# Mutating a helical minibinder against a Paracoccus HTH protein

The target was an HTH domain-containing protein from Paracoccus, or possibly one domain of it.

Target sequence: MPYEPNGPGWKRGATSADAAAKIAPRAETLRQMALDALRAAGEPMTADEIAARLRMDRLSIRPRISELKSAGRVVDSGQRGKTQAGKNAVRWRIAGAGGANHG

Starting minibinder, 87 residues: PSKKELLIFDLVAYLVHKLDELKEENPEKAKELEKLKEKLLKYYMEGDYEALVEVVKDIIKILAELVDDPDDFKETAEEIFDRILKQ

Folding the sequences together gives this model.
């Protein structure tokens, strides 16, 4: 199925700044929502568990978790969970100052 | 935007993020990675789906050789890509 060349929001003459303006806010919003979900849960979660809690597509959330990991904002908790398909996956936690968690 | 358009958004954002990250980590490759990023965004903005598909394939191959966790990167990018192609 052909993808419409300029789509509903992309007129001929649109700049890379217009694309960035659409891409950056969505990704930033999803990263913040993922962090908020981890805070609200108070426990480590897989990317798919985060997506389920947010009622969002796991394929929209997984790349956001990868980005947060690369930025050092989430880390491997050492715990494992399951993907939606039942495979083993890392449970992520928000990067913090302390190692011990009493809460 | 349609579900397909959102998935394209999510994949392009992911690849741009990875390209920027790897440019910082690999100064000797920064020009090459910037050219890939410019090409990706160009085809995305133009709505040139066939060109976009081809540049995404190229970027995934190149970045899989550079990232710390190639299996995770490929699994993440290819699952989104495969769903886009099936639309």
């Amino acid at each position: 199925m052909p993808y419409e060349p300029n789509g509903p929001g992309w007129k001929r003459g649109a700049t890379s700044a217009d694309a960035a303006a659409k891409i950056a806010p969505r990704a930033e919003t999803l990263r913040q929502m993922a962090l908020d979900a981890l805070r609200a849960a108070g426990e480590p979660m897989t990317a798919d568990e985060i997506a389920a809690r947010l009622r969002m597509d796991r394929l929209s959330i997984r790349p956001r978790i990868s980005e947060l990991k690369s930025a050092g904002r989430v880390v491997d908790s050492g715990q494992r969970g399951k993907t939606q398909a039942g495979k083993n996956a890392v449970r992520w936690r928000i990067a913090g100052a302390g190692g011990a968690n009493h809460g | 935007p349609s579900k397909k358009e959102l998935l394209i958004f999510d994949l392009v954002a992911y690849l741009v993020h990875k390209l920027d990250e790897l440019k910082e980590e690999n100064p000797e490759k920064a020009k090459e990675l910037e050219k890939l990023k410019e090409k990706l965004l160009k085809y995305y903005m133009e709505g040139d789906y066939e060109a976009l598909v081809e540049v995404v394939k190229d970027i995934i191959k190149i970045l899989a050789e550079l990232v710390d966790d190639p299996d995770d990167f490929k699994e993440t990018a290819e699952e989104i890509f495969d769903r886009i192609l099936k639309q």

The target's site was mostly helical, with a nonpolar patch around Ala19 and Ile23, basic residues including Arg26, Arg62 and Arg64, and a mixed surface from Leu59 and Pro63 to Ser70. The binder's first helix lay across the site, its second met the Ala19 patch, and its fourth covered Leu59.

All structures and outcomes here are model predictions, untested by experiment. Each candidate was made from the running best, initially the starting design.

## 1. E21I, E46R, Q87N

With E21I, E46R and Q87N, predicted binding was much weaker. Isoleucine in helix 1 could not keep Glu21's hydrogen bond to target Ser70. Binder Arg46 and Asn87 made no lasting contact, so the lost bond is one plausible cause.

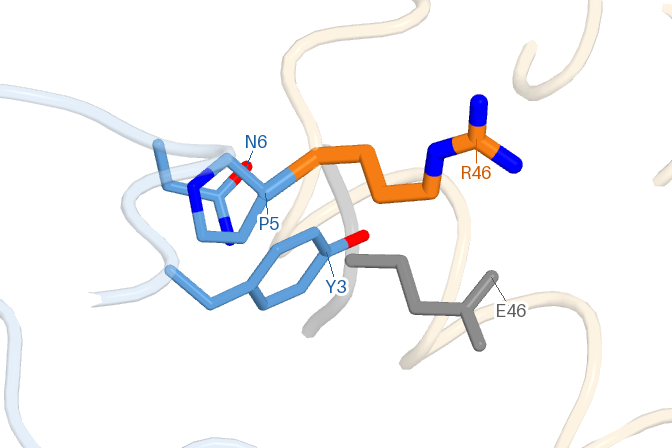
E46R near target Tyr3, Pro5 and Asn6, with the old side chain gray, the new one orange and target residues blue. These views use one predicted model apiece and draw its polar contacts as dashes; the text counts only contacts that most of the models share.

## 2. M45A, I80V

The candidate carrying M45A and I80V was predicted to bind far worse. Binder Met45 had rested against target Thr15, Ser16 and Ala19, a patch alanine only grazed. In helix 4, Val80 kept target Leu59 but lost Pro63. The binder shifted, perhaps because both smaller side chains left space unfilled.

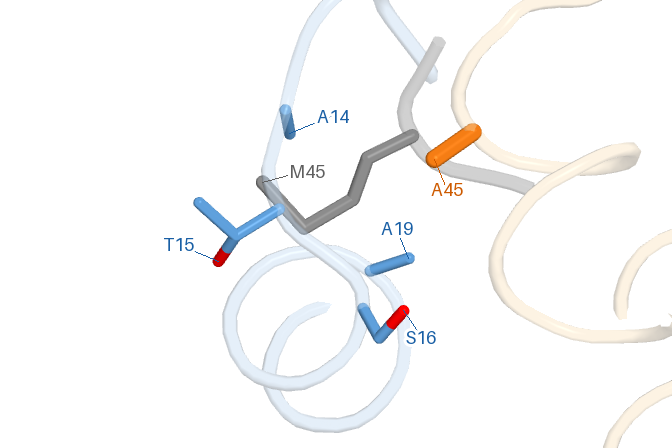
M45A beside target Ala14, Thr15, Ser16 and Ala19.

## 3. Y44F, E46H, Y49V

Y44F, E46H and Y49V left predicted binding about the same and were not kept. Binder Phe44 gave up target Tyr3 and Trp10 but retained Ala19 and Ile23 and added Lys22, suggesting the tyrosine hydroxyl was dispensable. Binder His46 only brushed the target, and Val49 made no stable contact.

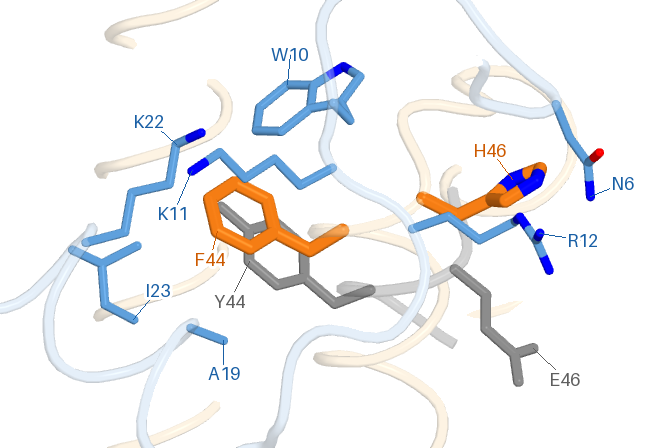
Y44F and E46H with target residues including Trp10, Ala19, Lys22 and Ile23.

## 4. E5L, M45N, D48V

The modelled interface deteriorated sharply with E5L, M45N and D48V. Short, polar asparagine lost methionine's contacts around target Ala19, and the binder moved. Binder Leu5 merely skimmed target Ile23, while Val48, in a binder loop, offered no replacement contact.

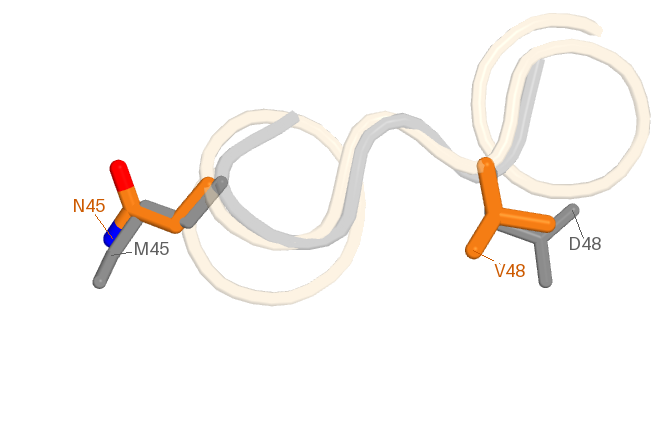
M45N and D48V, with the old binder overlaid on the new pose and no target residue near enough to draw.

## 5. M45N, D72N

Pairing M45N with D72N had a negative predicted effect. Both asparagines met the target only lightly. In the altered pose, binder Asp10 lost target Ser60 and binder Tyr44 lost target Ile23. New contacts with target Ala20 and Ile23 may have softened the loss relative to candidate 4.

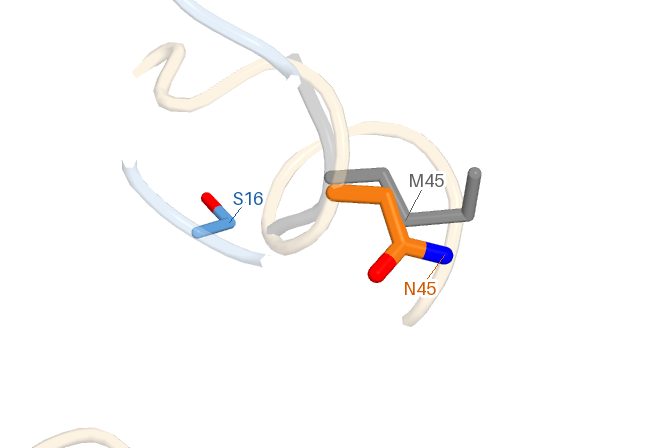
M45N near target Ser16, with the old binder overlaid on the new pose.

## 6. Y14H, M45A, E79D

Predicted binding became far weaker with Y14H, M45A and E79D. In helix 1, His14 hydrogen-bonded to target Glu67 and the Pro63 backbone but lost tyrosine's bond to Ser66. Binder Asp79 lacked the salt bridge to target Arg62, and the pose changed. Alanine again scarcely filled methionine's place, a loss the new bonds apparently could not offset.

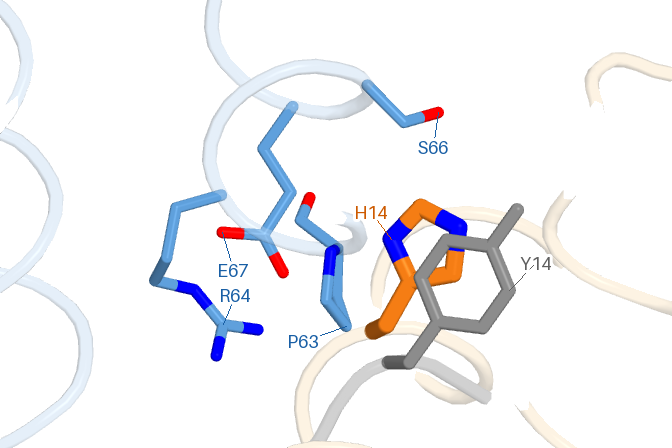
Y14H among target Pro63, Arg64, Ser66 and Glu67.

## 7. H17R, Y44M, T76D

H17R, Y44M and T76D together had a strongly negative predicted effect. Binder Arg17 gained a hydrogen bond to target Ser66, while binder Met44 lost target Tyr3 and Trp10. In helix 4, Asp76 paired with target Arg58 and Arg62, but the binder moved, and its Asp10 and Glu79 lost their bridges to target Arg64 and Arg62, respectively. New charge pairs may have displaced existing ones.

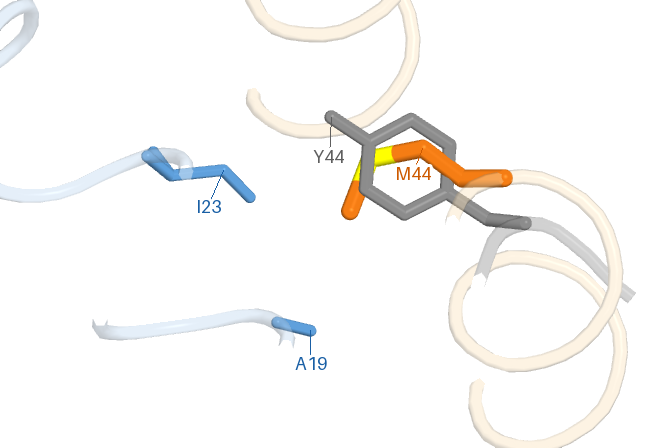
Y44M by target Ala19 and Ile23, with the old binder overlaid on the new pose.

## 8. K18F, Y44W, E79D

The candidate with K18F, Y44W and E79D was predicted to bind better and became the running best. Binder Phe18 laid a ring against target Ser70, which now hydrogen-bonded to binder His17 instead of Lys18. Binder Trp44 covered target Ala19 and Ile23, and the shorter Asp79 still reached target Arg62. Broad aromatic surfaces may have improved the fit, though no mutation was isolated.

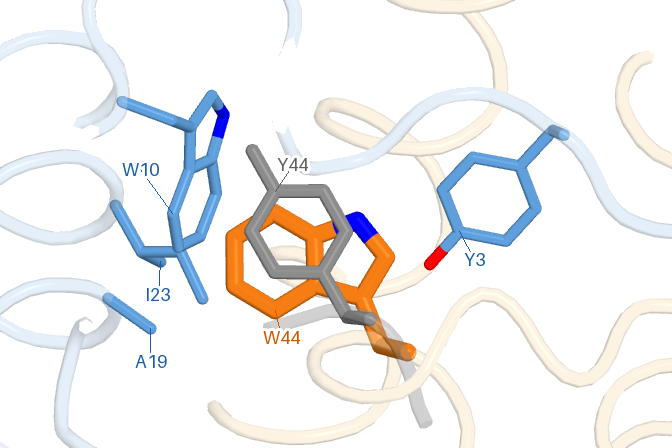
Y44W with target Tyr3, Trp10, Ala19 and Ile23.

## 9. F18M, G47V, T76L

After F18M, G47V and T76L, the modelled interface deteriorated greatly. Binder Met18 lost target Ser70, and the bulkier Leu76 sat against target Arg58 and Leu59 instead of Arg62 and Pro63. Binder Val47 made no lasting contact. The displaced binder also lost the bonds from its Asp10 to target Arg64 and its Tyr14 to target Ser66.

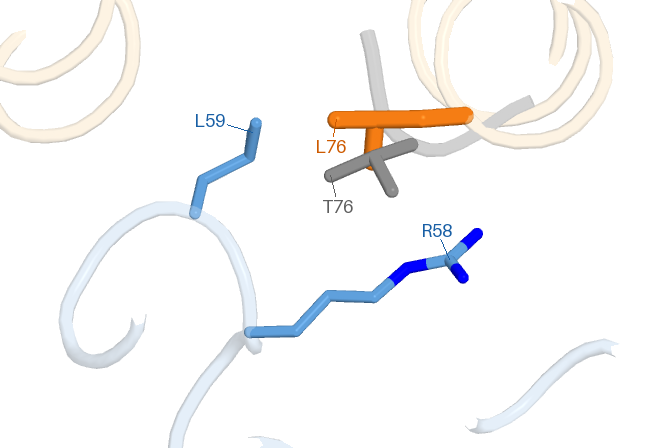
T76L beside target Arg58 and Leu59, with the old binder overlaid on the new pose.

## 10. A13Y, L41N

A13Y with L41N gave much weaker predicted binding. Binder Ala13 had sat lightly among target Ile23, Ala27, Arg64 and Glu67. Tyrosine pressed against Ala27 and the binder shifted, separating its Tyr14 from target Ser66, which suggests crowding. In helix 2, Asn41 lost leucine's faint contact with target Ile23.

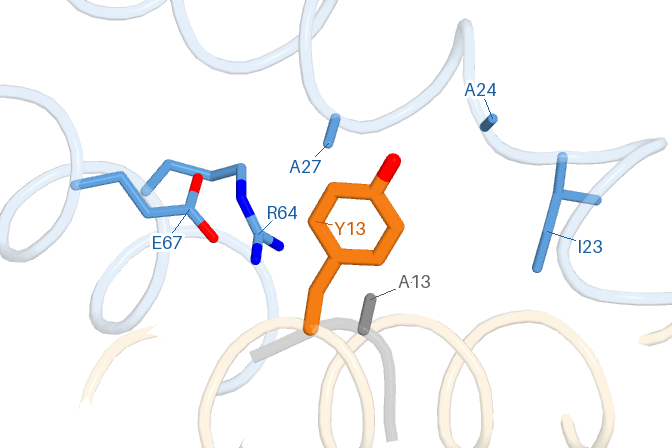
A13Y among target Ile23, Ala24, Ala27, Arg64 and Glu67.

## 11. Y14V, E46V, R83L

The predicted effect of Y14V, E46V and R83L was strongly negative. The binder could not be placed reliably, leaving its new contacts unknown. Its Tyr14 had covered target Pro63, Ser66 and Glu67, and its Arg83 had formed a salt bridge with target Asp57. Either loss seems a likelier cause than replacing binder Glu46, which had no stable contact.

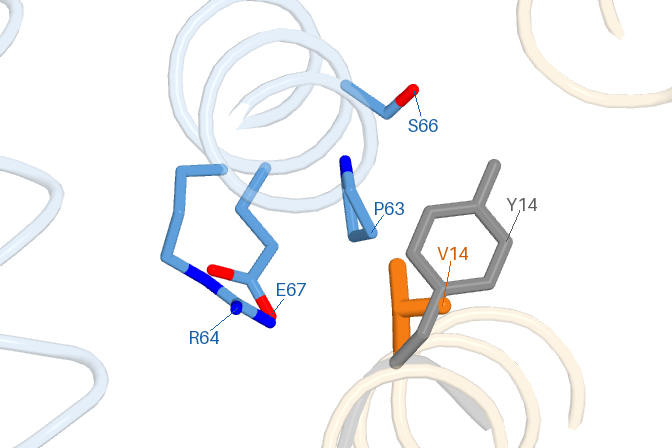
Y14V with target Pro63, Arg64, Ser66 and Glu67.

## 12. L6S, T76V

With L6S and T76V, the binder was predicted to bind far worse. Its placement was again uncertain. Binder Leu6 had only grazed target Arg26, while binder Thr76 had rested on target Arg62 and Pro63. Valine matches threonine in size but lacks its hydroxyl; the contacts did not reveal which mutation mattered.

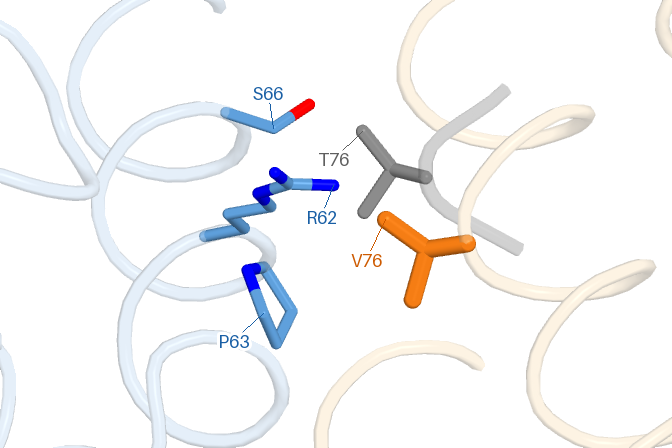
T76V near target Arg62, Pro63 and Ser66, with the variant overlaid on the earlier pose.

## 13. Y14Q, R83K

Y14Q and R83K made predicted binding much weaker. No dependable pose emerged, although glutamine can hydrogen-bond and lysine stays positive. The site may need tyrosine's ring over target Pro63, arginine's reach toward target Asp57, or both.

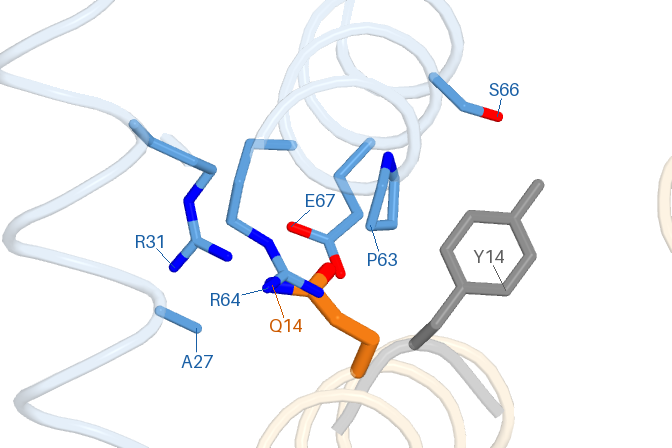
Y14Q near target Pro63, Arg64, Ser66 and Glu67, with the variant overlaid on the earlier pose.

## 14. H17F, D72E

The modelled interface improved with H17F and D72E, making this candidate the running best. Binder Phe17 stayed against target Glu67 but gave up histidine's hydrogen bond to Ser70. In helix 4, Glu72 preserved aspartate's bond to target Ser66. A nonpolar ring may suit the carbon portion of target Glu67, or the longer acid may reach more comfortably; the contacts did not settle this.

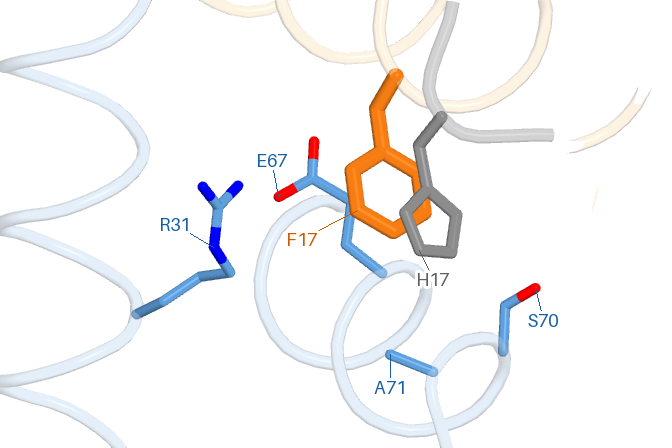
H17F among target Arg31, Glu67, Ser70 and Ala71.

## 15. K3R, F9M, K42Q

K3R, F9M and K42Q had a roughly neutral predicted effect and were not carried forward. Binder Met9 kept target Arg26 but lost Ile23, amid gains and losses elsewhere. Binder positions 3 and 42 had no persistent contact before or after.

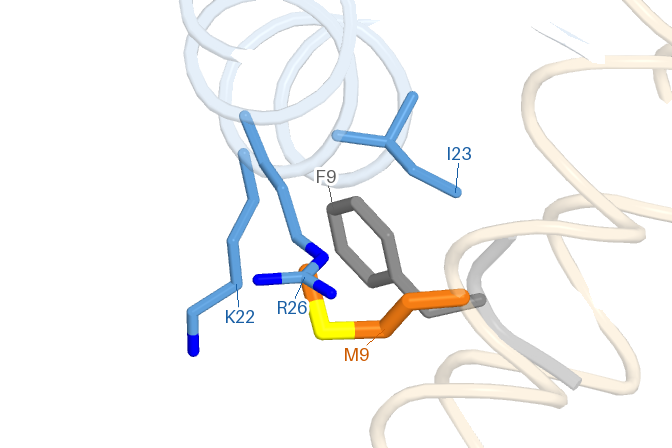
F9M beside target Lys22, Ile23 and Arg26.

## 16. E34N, L63V

Predicted binding was essentially unchanged by E34N and L63V, so the running best stood. These positions, in binder helices 2 and 3, did not engage the target in either design, which probably explains the tolerance.

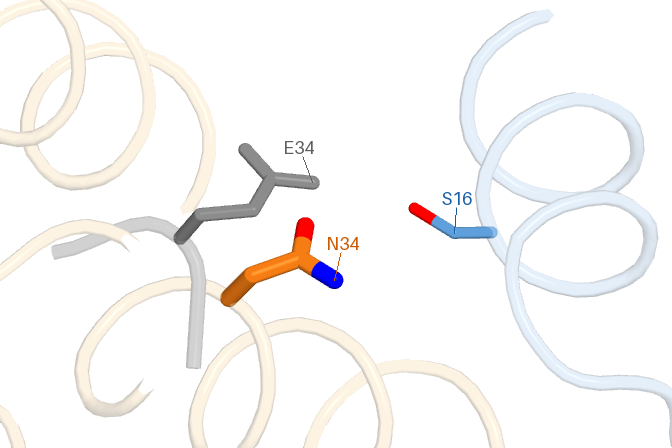
E34N with target Ser16.

## 17. F9M, F17Y

The candidate with F9M and F17Y was predicted to bind about as well and was not adopted. Binder Met9 this time retained both target Ile23 and Arg26. Binder Tyr17 kept the ring against target Glu67 and added a hydrogen bond to its backbone, without evident net benefit.

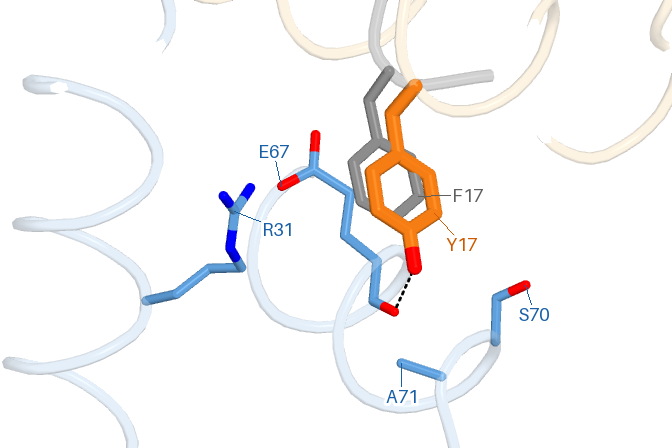
F17Y among target Arg31, Glu67, Ser70 and Ala71.

## The final design

Candidate 14 was the overall best. It carried H17F, K18F, Y44W, D72E and E79D and was predicted to bind far better than the start, with a confidently modelled interface.

Final sequence: PSKKELLIFDLVAYLVFFLDELKEENPEKAKELEKLKEKLLKYWMEGDYEALVEVVKDIIKILAELVDDPDEFKETAEDIFDRILKQ

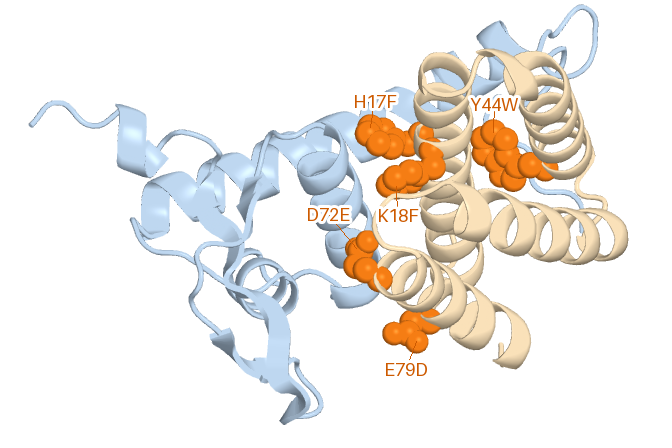
The final complex, with the target pale blue, the binder pale orange and side chains differing from the start as orange spheres.

## What this target wants

Mutations always came in groups, so individual preferences are inferences. On binder helix 1, the predictions favor Tyr14 over target Pro63 and Ser66, aromatic rings at 17 and 18 against target Glu67 and Ser70, a small residue at 13, and a hydrogen-bonding Glu21. Binder Asp10, never mutated, paired with target Arg26 and Arg64. Binder position 9 accepted phenylalanine or methionine.

On helix 2, they favor an aromatic residue at 44 and a long, nonpolar Met45 to cover the region around target Ala19 and Ile23. On helix 4, they favor Glu72 by target Ser66, Thr76 on target Pro63, an acid at 79 for target Arg62, and Arg83 for target Asp57.

The predictions disfavor shortening binder Met45, placing a bulky residue at 13, or replacing Tyr14, Thr76 or Arg83. Extra hydrogen bonds and salt bridges did not rescue candidates whose pose had shifted.